Nanobody design against a Cyclophyllidea peptidylprolyl isomerase

The target was a peptidylprolyl isomerase from Cyclophyllidea, possibly a single domain of it: MLLTLAVGLVCVAGLNAEKLKEVEVEILGVPCRKFVQKGDYVHVFYVGRLYESKKQFDSNVGGEPIRITVGGGQVIAGWEEGLVGTCEGERRRLRIPSSMGYGARGYGDLIPPDSDLEFDIEVVRIDKRKEEF

The starting binder was this nanobody, numbered sequentially along its chain: QVQLQESGGGLVQAGGSLRLSCAASGRNFFISIMGWYRQAPGKERELVATITIWGKTNYADSVRGRFTIARDNAKNTVYLQMNSLNPEDTAVYYCNAKHLHLAVFREEDYWGQGTQVTVSS

Predicted complex (target, then binder):
């Protein structure tokens, strides 16, 4: 008789989320009017969580949007990659591998070593880069 | 803007106890780390204790075992229980709150106006 089911054993081992290998982008928003390009100033609200535990480590929701330049080294690499193409008014969920966050070092007592991250980010305003001349 | 309001300071005899409180008020925002610093006359301001949003604590060696820091994240309030006080603990105690914008490499740092703690012999 067949019915030797290996499914249960493999499925149990897979209950833990696998570590991320790259930035995953999930778009949570409305149709696009203008979008983020490298060099733009963007105004954002965000909530940051440890990916595996979902424990929140950072947020500016309830305060003022924070203004950043995309592509200027002002943000973690996962944000640089994950924000390009975001529409004004769009909310994105970024799942960021530790290598594009804080890596094996982590950050003090707030981000453990080798932590994958998850951010919900809302781009509330885009100020397009001005031409140089 | 965030304001920090300290309370609980005062005069106490050596061997006594005091409990300091500090509440953050203003716009809603995330506070990554809260702490207490102190400055005695003629000395530089020094760390006393810090506590993260996870409850991880750090203490200066001079107060370890005598002082306990705690925080209520829902109220954005930090407390310092000070036991076995001695005259060397006499100082102005300052509340500190930090918002670490980790993804964007920025830090906002807020200080209270201070509360006097005086330990008499």
């Amino acid at each position: 008789m067949l019915l030797t089911l290996a499914v249960g054993l493999v499925c149990v081992a897979g209950l833990n989320a696998e570590k991320l290998k790259e930035v995953e982008v999930e778009i949570l928003g409305v149709p696009c009017r203008k979008f983020v390009q490298k060099g733009d100033y963007v105004h954002v609200f965000y909530v940051g969580r440890l990916y595996e535990s979902k424990k929140q480590f950072d947020s500016n929701v309830g305060g003022e949007p924070i203004r950043i330049t995309v592509g200027g080294g002002q943000v973690i690499a996962g944000w640089e990659e994950g924000l390009v193409g975001t529409c004004e008014g769009e909310r994105r969920r970024l799942r960021i591998p530790s290598s594009m966050g804080y890596g094996a070092r982590g950050y003090g007592d707030l981000i453990p070593p080798d932590s994958d991250l998850e951010f919900d980010i809302e781009v509330v305003r885009i100020d397009k880069r001005k031409e140089e001349f | 803007q965030v304001q920090l309001q300290e309370s609980g300071g005062g005069l106490v005899q050596a061997g006594g106890s005091l409990r300091l409180s500090c509440a953050a008020s203003g716009r809603n925002f995330f506070i990554s780390i809260m702490g207490w610093y102190r400055q005695a006359p003629g000395k530089e301001r020094e760390l006393v204790a810090t506590i993260t949003i996870w409850g991880k604590t750090n203490y200066a060696d001079s107060v370890r075992g005598r002082f306990t820091i705690a925080r209520d994240n829902a109220k954005n309030t930090v407390y310092l229980q000070m036991n076995s006080l001695n005259p060397e603990d006499t100082a102005v105690y300052y509340c500190n709150a930090k918002h670490l914008h980790l993804a964007v490499f920025r830090e906002e740092d807020y200080w209270g106006q201070g509360t006097q703690v005086t330990v008499s012999s």

All structures and effects on binding described here were computed, and none was measured in an experiment.

Under L102Y, in the binder's CDR3, the interface was predicted to become weaker than that of the template, meaning the best design so far, here the starting one. The leucine had nestled among target Y102, Y107, L110 and I111, with its backbone hydrogen-bonded to target D58 and Y102. The variant could not be placed reliably on the target. Tyrosine may have been too large or too polar for this hydrophobic cluster, and the leucine stayed.

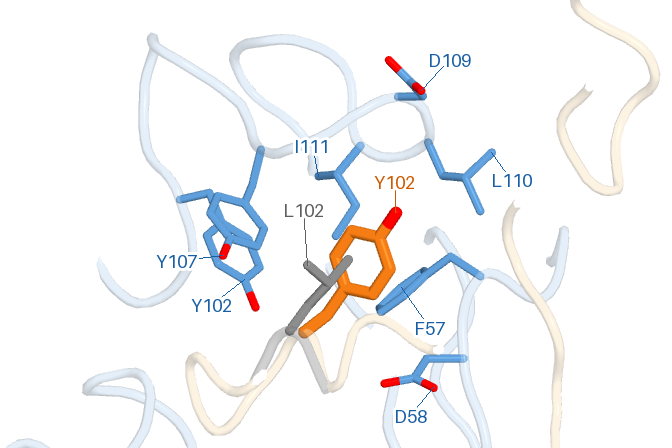
L102Y beside target Y102, Y107, L110 and I111, with the old side chain gray, the new one orange and target residues blue. Only one of the repeated predictions is pictured each time, with dashes for its possible hydrogen bonds; only those that persist from model to model count as bonds in the text.

The binder bearing S32G, in CDR1, was predicted to underperform the template and was dropped. The serine had only grazed target L110, and the variant's position on the target was uncertain. So light a contact explained little, though glycine may have made the loop too flexible.

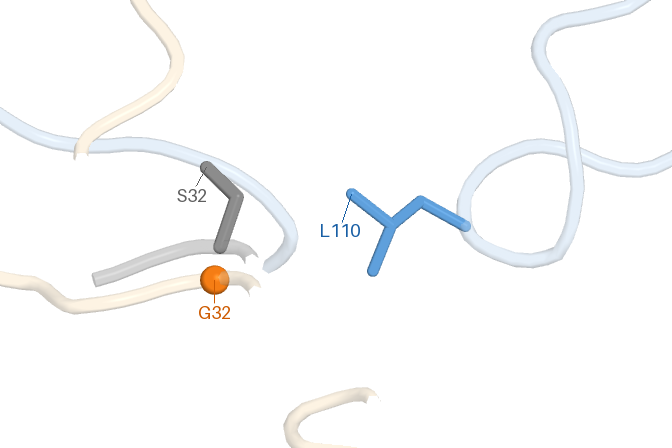
S32G beside target L110.

With H101R, V104P and F105A together in CDR3, the binder was expected to bind far less readily, and none of them was kept. Binder H101 had hydrogen-bonded to target Y46 and touched I66. Binder V104 had lain against target I68, V75 and W79, and binder F105 against target Q74, V75 and I76. No dependable model of the complex emerged. The variant added a charge, constrained the backbone and removed an aromatic ring all at once, so no single substitution could be blamed.

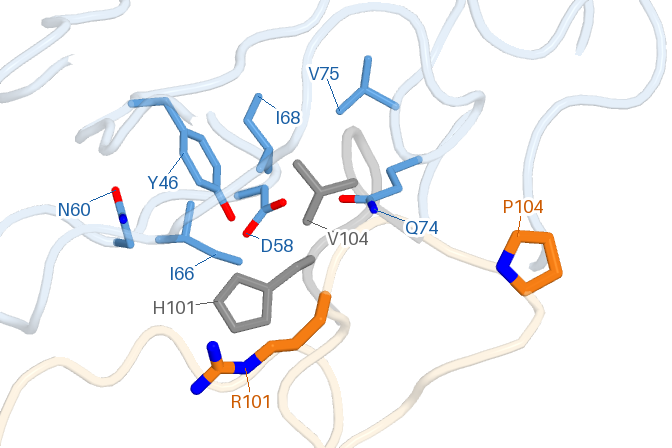
V104P and H101R near target Y46, I66, I68 and V75, with the variant laid onto the earlier design's pose.

Given F30L, in CDR1, the variant was expected to roughly equal the template, which was retained. The phenylalanine had covered target Q56, F57 and D58, whereas leucine reached only Q56. Nearby, binder N28 lost its contact with target G62, while binder R27 came to touch G62 and G63 and hydrogen-bond to the G63 backbone. These gains may have offset the loss of the ring.

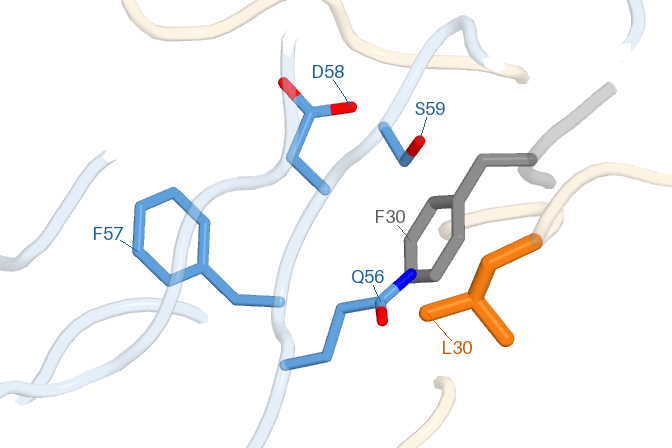
F30L beside target Q56, F57, D58 and S59.

F105G weakened predicted binding and was discarded. Glycine removed the CDR3 ring that had rested on target Q74, V75 and I76, and the variant found no reliable placement. This hydrophobic stretch of target loop probably needed a sizeable side chain to cover it, although added backbone freedom could also have mattered.

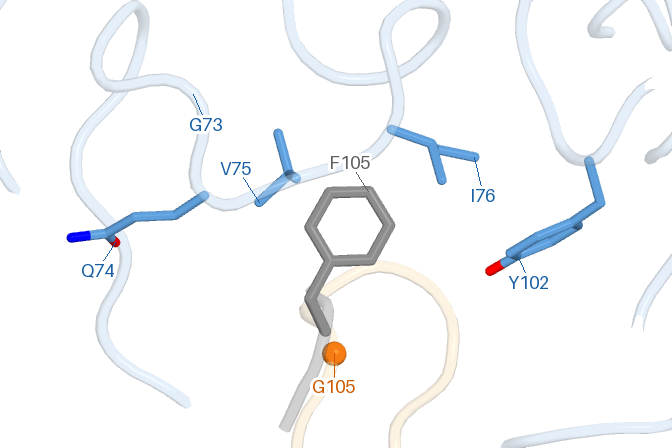
F105G beside target Q74, V75 and I76.

Under A103M, the modelled interface became weaker, so the alanine stayed. This CDR3 residue had made a backbone-to-backbone hydrogen bond with target I76 and tucked its methyl group against I76, W79 and F119. The methionine variant could not be positioned with confidence. The pocket likely had too little room for a longer side chain, even a hydrophobic one.

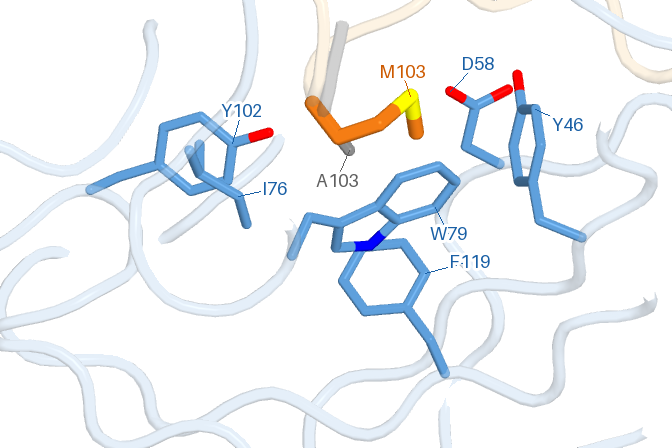
A103M among target I76, W79 and F119.

The binder bearing L102G was predicted to underperform the template and was set aside. Its arrangement on the target was unresolved, but glycine had nothing to replace the leucine's contacts with target Y102, Y107, L110 and I111. Taken with L102Y, this suggested a site suited to a medium-sized aliphatic side chain.

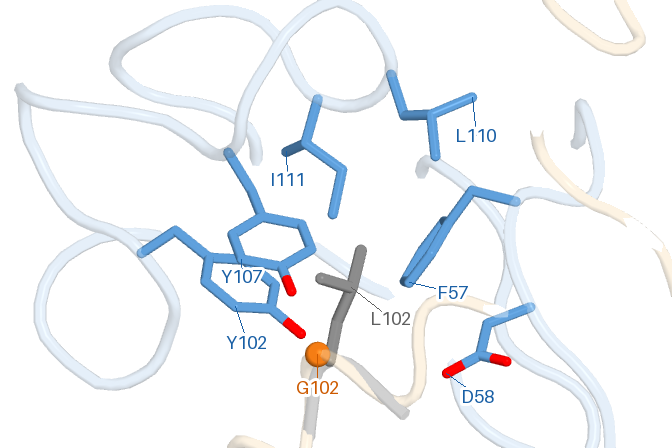
L102G among target Y102, Y107, L110 and I111.

With K56N, in CDR2, the binder was expected to bind about as before, and the template kept its lysine. Asparagine still touched target D109 but could not form the lysine's salt bridge to it. That charge pair apparently added little, as is common where water competes for both partners.

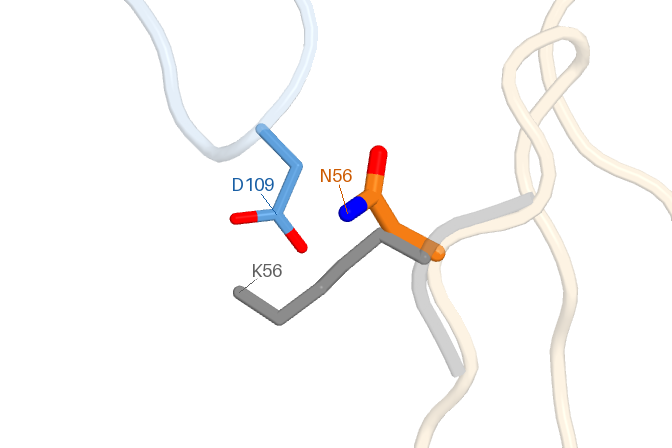
K56N beside target D109.

Given W54Y in CDR2 with H101A and V104M in CDR3, the variant was expected to surpass the template, and all three were carried forward. The tryptophan had touched target K55, F57 and L110 and hydrogen-bonded to the backbone of D109 and L110, while tyrosine kept only the K55 and L110 contacts. Binder A101 merely brushed target Y46 and D58, without the histidine's hydrogen bond to Y46. Binder M104 held no consistent contact where valine had met target I68, V75 and W79. Elsewhere, binder L100 gained target Y107, but binder L102 lost target L110, I111 and its bond to D58. These changes, mostly losses, did not explain the gain, and the variant did not separate the three substitutions.

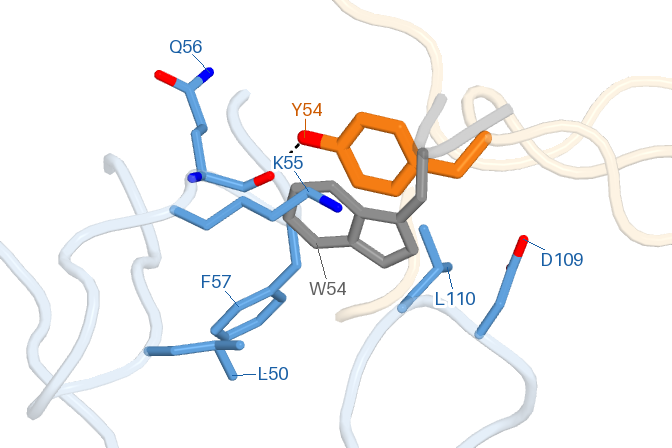
W54Y beside target K55, F57, D109 and L110.

L100I, in CDR3, strengthened predicted binding and entered the template. Isoleucine touched the same target residues as leucine, Y107 and L110. Around it, binder L102 picked up target F57 and L110, and binder N58 formed a hydrogen bond to target D109. Isoleucine branches closer to the backbone, which may have steadied the loop and seated its neighbors better. In this model, binder M104 also lay against target Y46, I66, I68, V75 and W79.

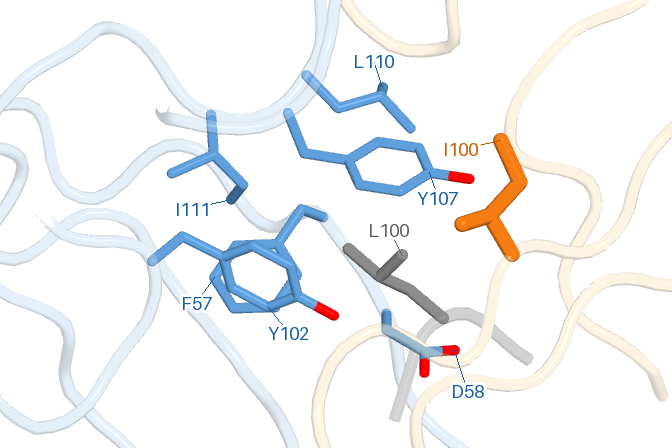
L100I near target F57, Y107 and L110.

Under F30V in CDR1 with H99S and M104F in CDR3, the interface was predicted to become much weaker, and the set was rejected. Binder V30 lost the ring's contact with target F57, kept D58 and S59, and added a backbone-to-backbone hydrogen bond with S59. Binder S99 lost the histidine's hydrogen bond to target D58 and made no lasting contact. Binder F104 touched the same residues as methionine, and binder F29 gained target Y46, N60 and I66. The lost D58 bond, the smaller residue at 30 and the rigid ring at 104 were all possible causes.

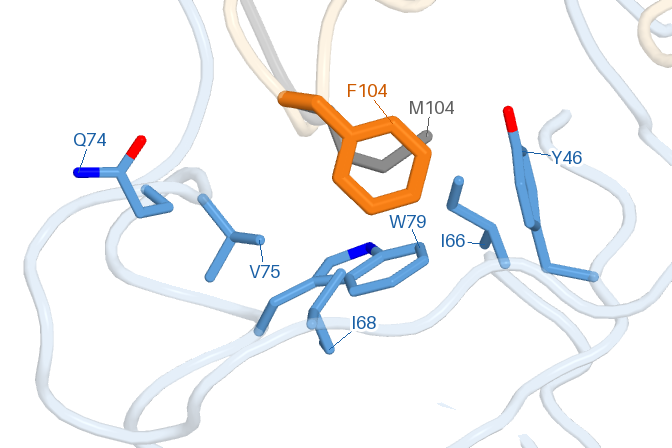
M104F among target Y46, I66, I68, V75 and W79.

The binder bearing T52M, in CDR2, was predicted to underperform the template by a wide margin, so the threonine stayed. Threonine had touched target L110, and methionine extended to Y107 and G108 as well. Binder Y54 and K56 gained hydrogen bonds to the target Q56 backbone and to D109, respectively. However, binder Y54 lost target F57 and its bond to the L110 backbone, and binder S32 lost L110. The longer side chain seemed to win its contacts by displacing better-placed neighbors.

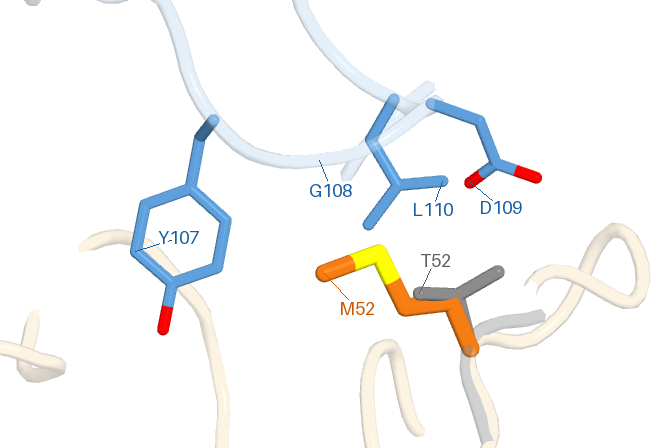
T52M beside target Y107, G108 and L110, with the old binder laid onto the new pose.

With F105V, the binder was expected to bind far less readily, and the template was unchanged. The CDR3 ring had by then spanned target Q74, V75, I76 and Y102, whereas valine only skimmed Q74, I76 and Y102. Binder L102 also lost target L110, binder M104 lost target Y46, and binder N58 lost its bond to target D109. Together with F105G, this suggested that the position needed the ring's breadth as well as its hydrophobicity.

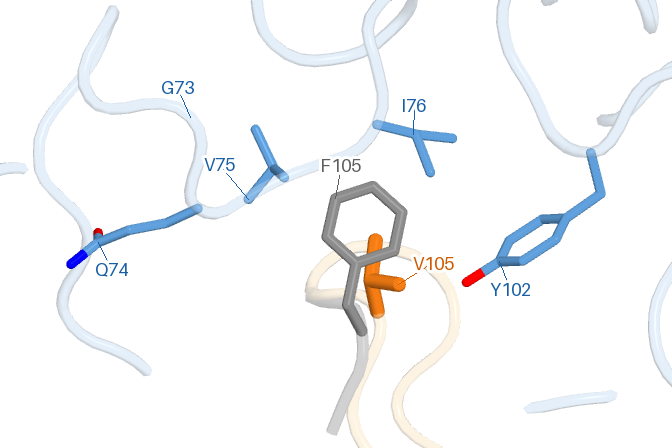
F105V beside target Q74, V75, I76 and Y102.

Given Y54W, a return to the starting CDR2 residue, the variant was expected to fall far short of the template and was not kept. In the template, tyrosine touched target L50, K55, F57 and L110 and hydrogen-bonded to the L110 backbone. Tryptophan traded L50 for Q56 and bonded to the D109 backbone instead. Binder A103 gained a backbone hydrogen bond to target Y102, while binder F105 lost contact with that residue. The larger ring apparently fitted less well in this template, which hinted that W54Y had contributed to the earlier gain.

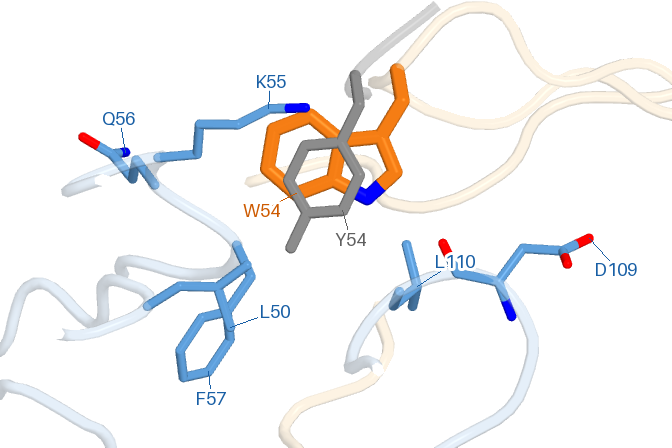
Y54W among target L50, K55, Q56, F57, D109 and L110.

I100L, L102G and M104V together greatly weakened predicted binding and were discarded. In CDR3, binder I100 had touched target Y107 and L110, and binder L102 had filled the space among target F57, Y102, Y107, L110 and I111. Binder M104 had covered the patch around target I68 and W79. The variant gave no trustworthy placement. L102G had already been unfavorable alone and I100L undid a gain, so both probably contributed, while the share of M104V was unknown.

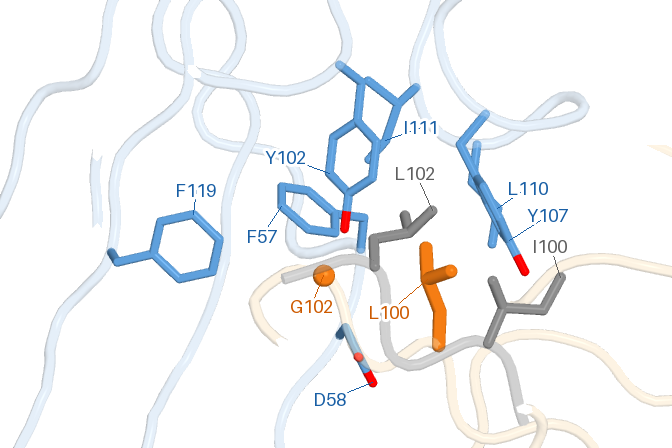
L102G and I100L near target F57, Y102, Y107, L110 and I111.

Under I33K, in CDR1, the modelled interface became weaker, and the isoleucine stayed. Lysine gave up a hydrophobic contact with target L110 for a salt bridge to target D109. Binder K56 and N58 lost their own salt bridge and hydrogen bond to that aspartate. The new charge seemed only to replace existing partners of D109, at the cost of cover for L110.

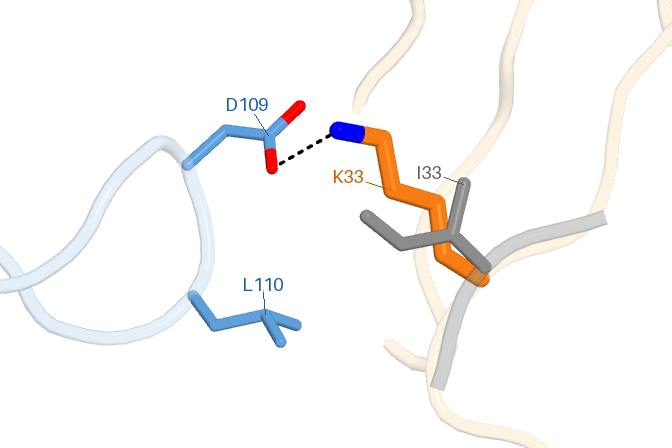
I33K beside target D109 and L110.

The binder bearing S32N was predicted to outperform the template and replaced it. Asparagine kept the serine's contact with target L110 and added a hydrogen bond to the backbone of target F57, while binder M104 lost touch with target V75. The longer polar side chain probably helped by reaching a backbone group that serine had not engaged and that glycine had no side chain to reach.

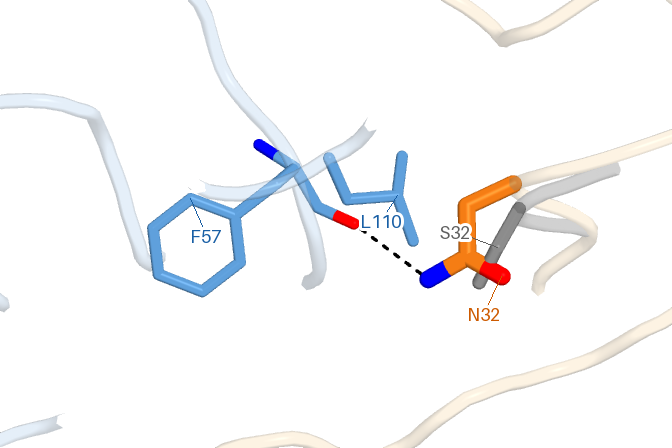
S32N beside target F57 and L110.

With Y54F, the binder was expected to bind less readily, so the tyrosine stayed. Phenylalanine kept the contacts with target L50, K55, F57 and L110 and added Q56, but the hydrogen bond to the L110 backbone disappeared. Since the two residues differ only by a hydroxyl, that bond was the likely source of tyrosine's advantage.

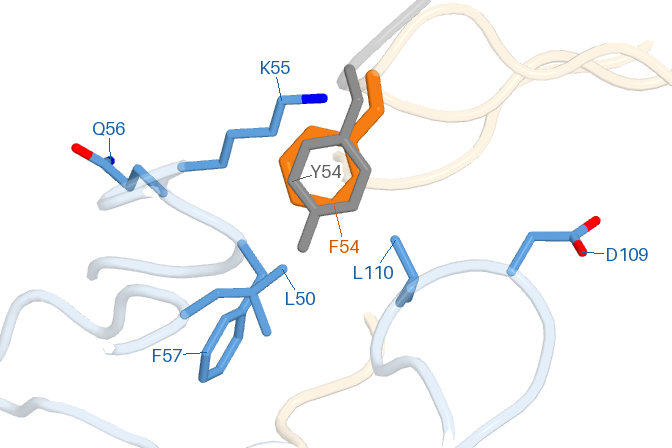
Y54F among target L50, K55, Q56, F57 and L110.

The best design carried S32N, W54Y, L100I, H101A and V104M. It was predicted to bind far better than the starting nanobody, although its modelled interface was only moderately certain.

Its sequence was: QVQLQESGGGLVQAGGSLRLSCAASGRNFFINIMGWYRQAPGKERELVATITIYGKTNYADSVRGRFTIARDNAKNTVYLQMNSLNPEDTAVYYCNAKHIALAMFREEDYWGQGTQVTVSS

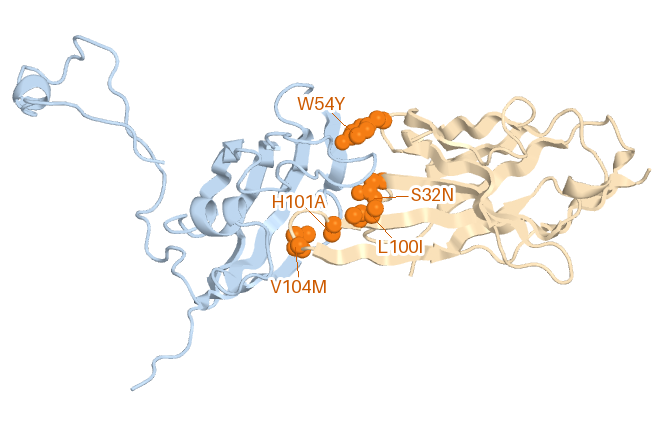
The whole final complex, with the target pale blue, the binder pale orange and the side chains that differ from the start as orange spheres.

Overall, the predictions favored a binder whose CDR3 fitted closely into the target's hydrophobic surface. They preferred isoleucine at binder position 100 against target Y107 and L110, and leucine at 102 among target F57, Y102, Y107, L110 and I111. Position 103 suited a small alanine against target W79 and F119, with its backbone bonded to I76, and 105 suited a broad phenylalanine over target Q74, V75 and I76. Binder M104 covered target Y46, I66, I68 and W79, and binder H99 bonded to target D58, but neither these nor binder A101 was tested alone.

In CDR1 and CDR2, the predictions favored side chains that touched target L110 and also hydrogen-bonded to the target backbone, with asparagine at binder position 32 reaching F57 and tyrosine at 54 reaching L110. Compact T52 and hydrophobic I33 completed the binder's cover of L110. Position 30 tolerated leucine, and the salt bridge from 56 appeared dispensable. The changes to avoid were extra bulk at 52, 102 or 103, smaller side chains at 32, 102 or 105, tryptophan or phenylalanine in place of Y54, and a lysine at 33 competing for target D109.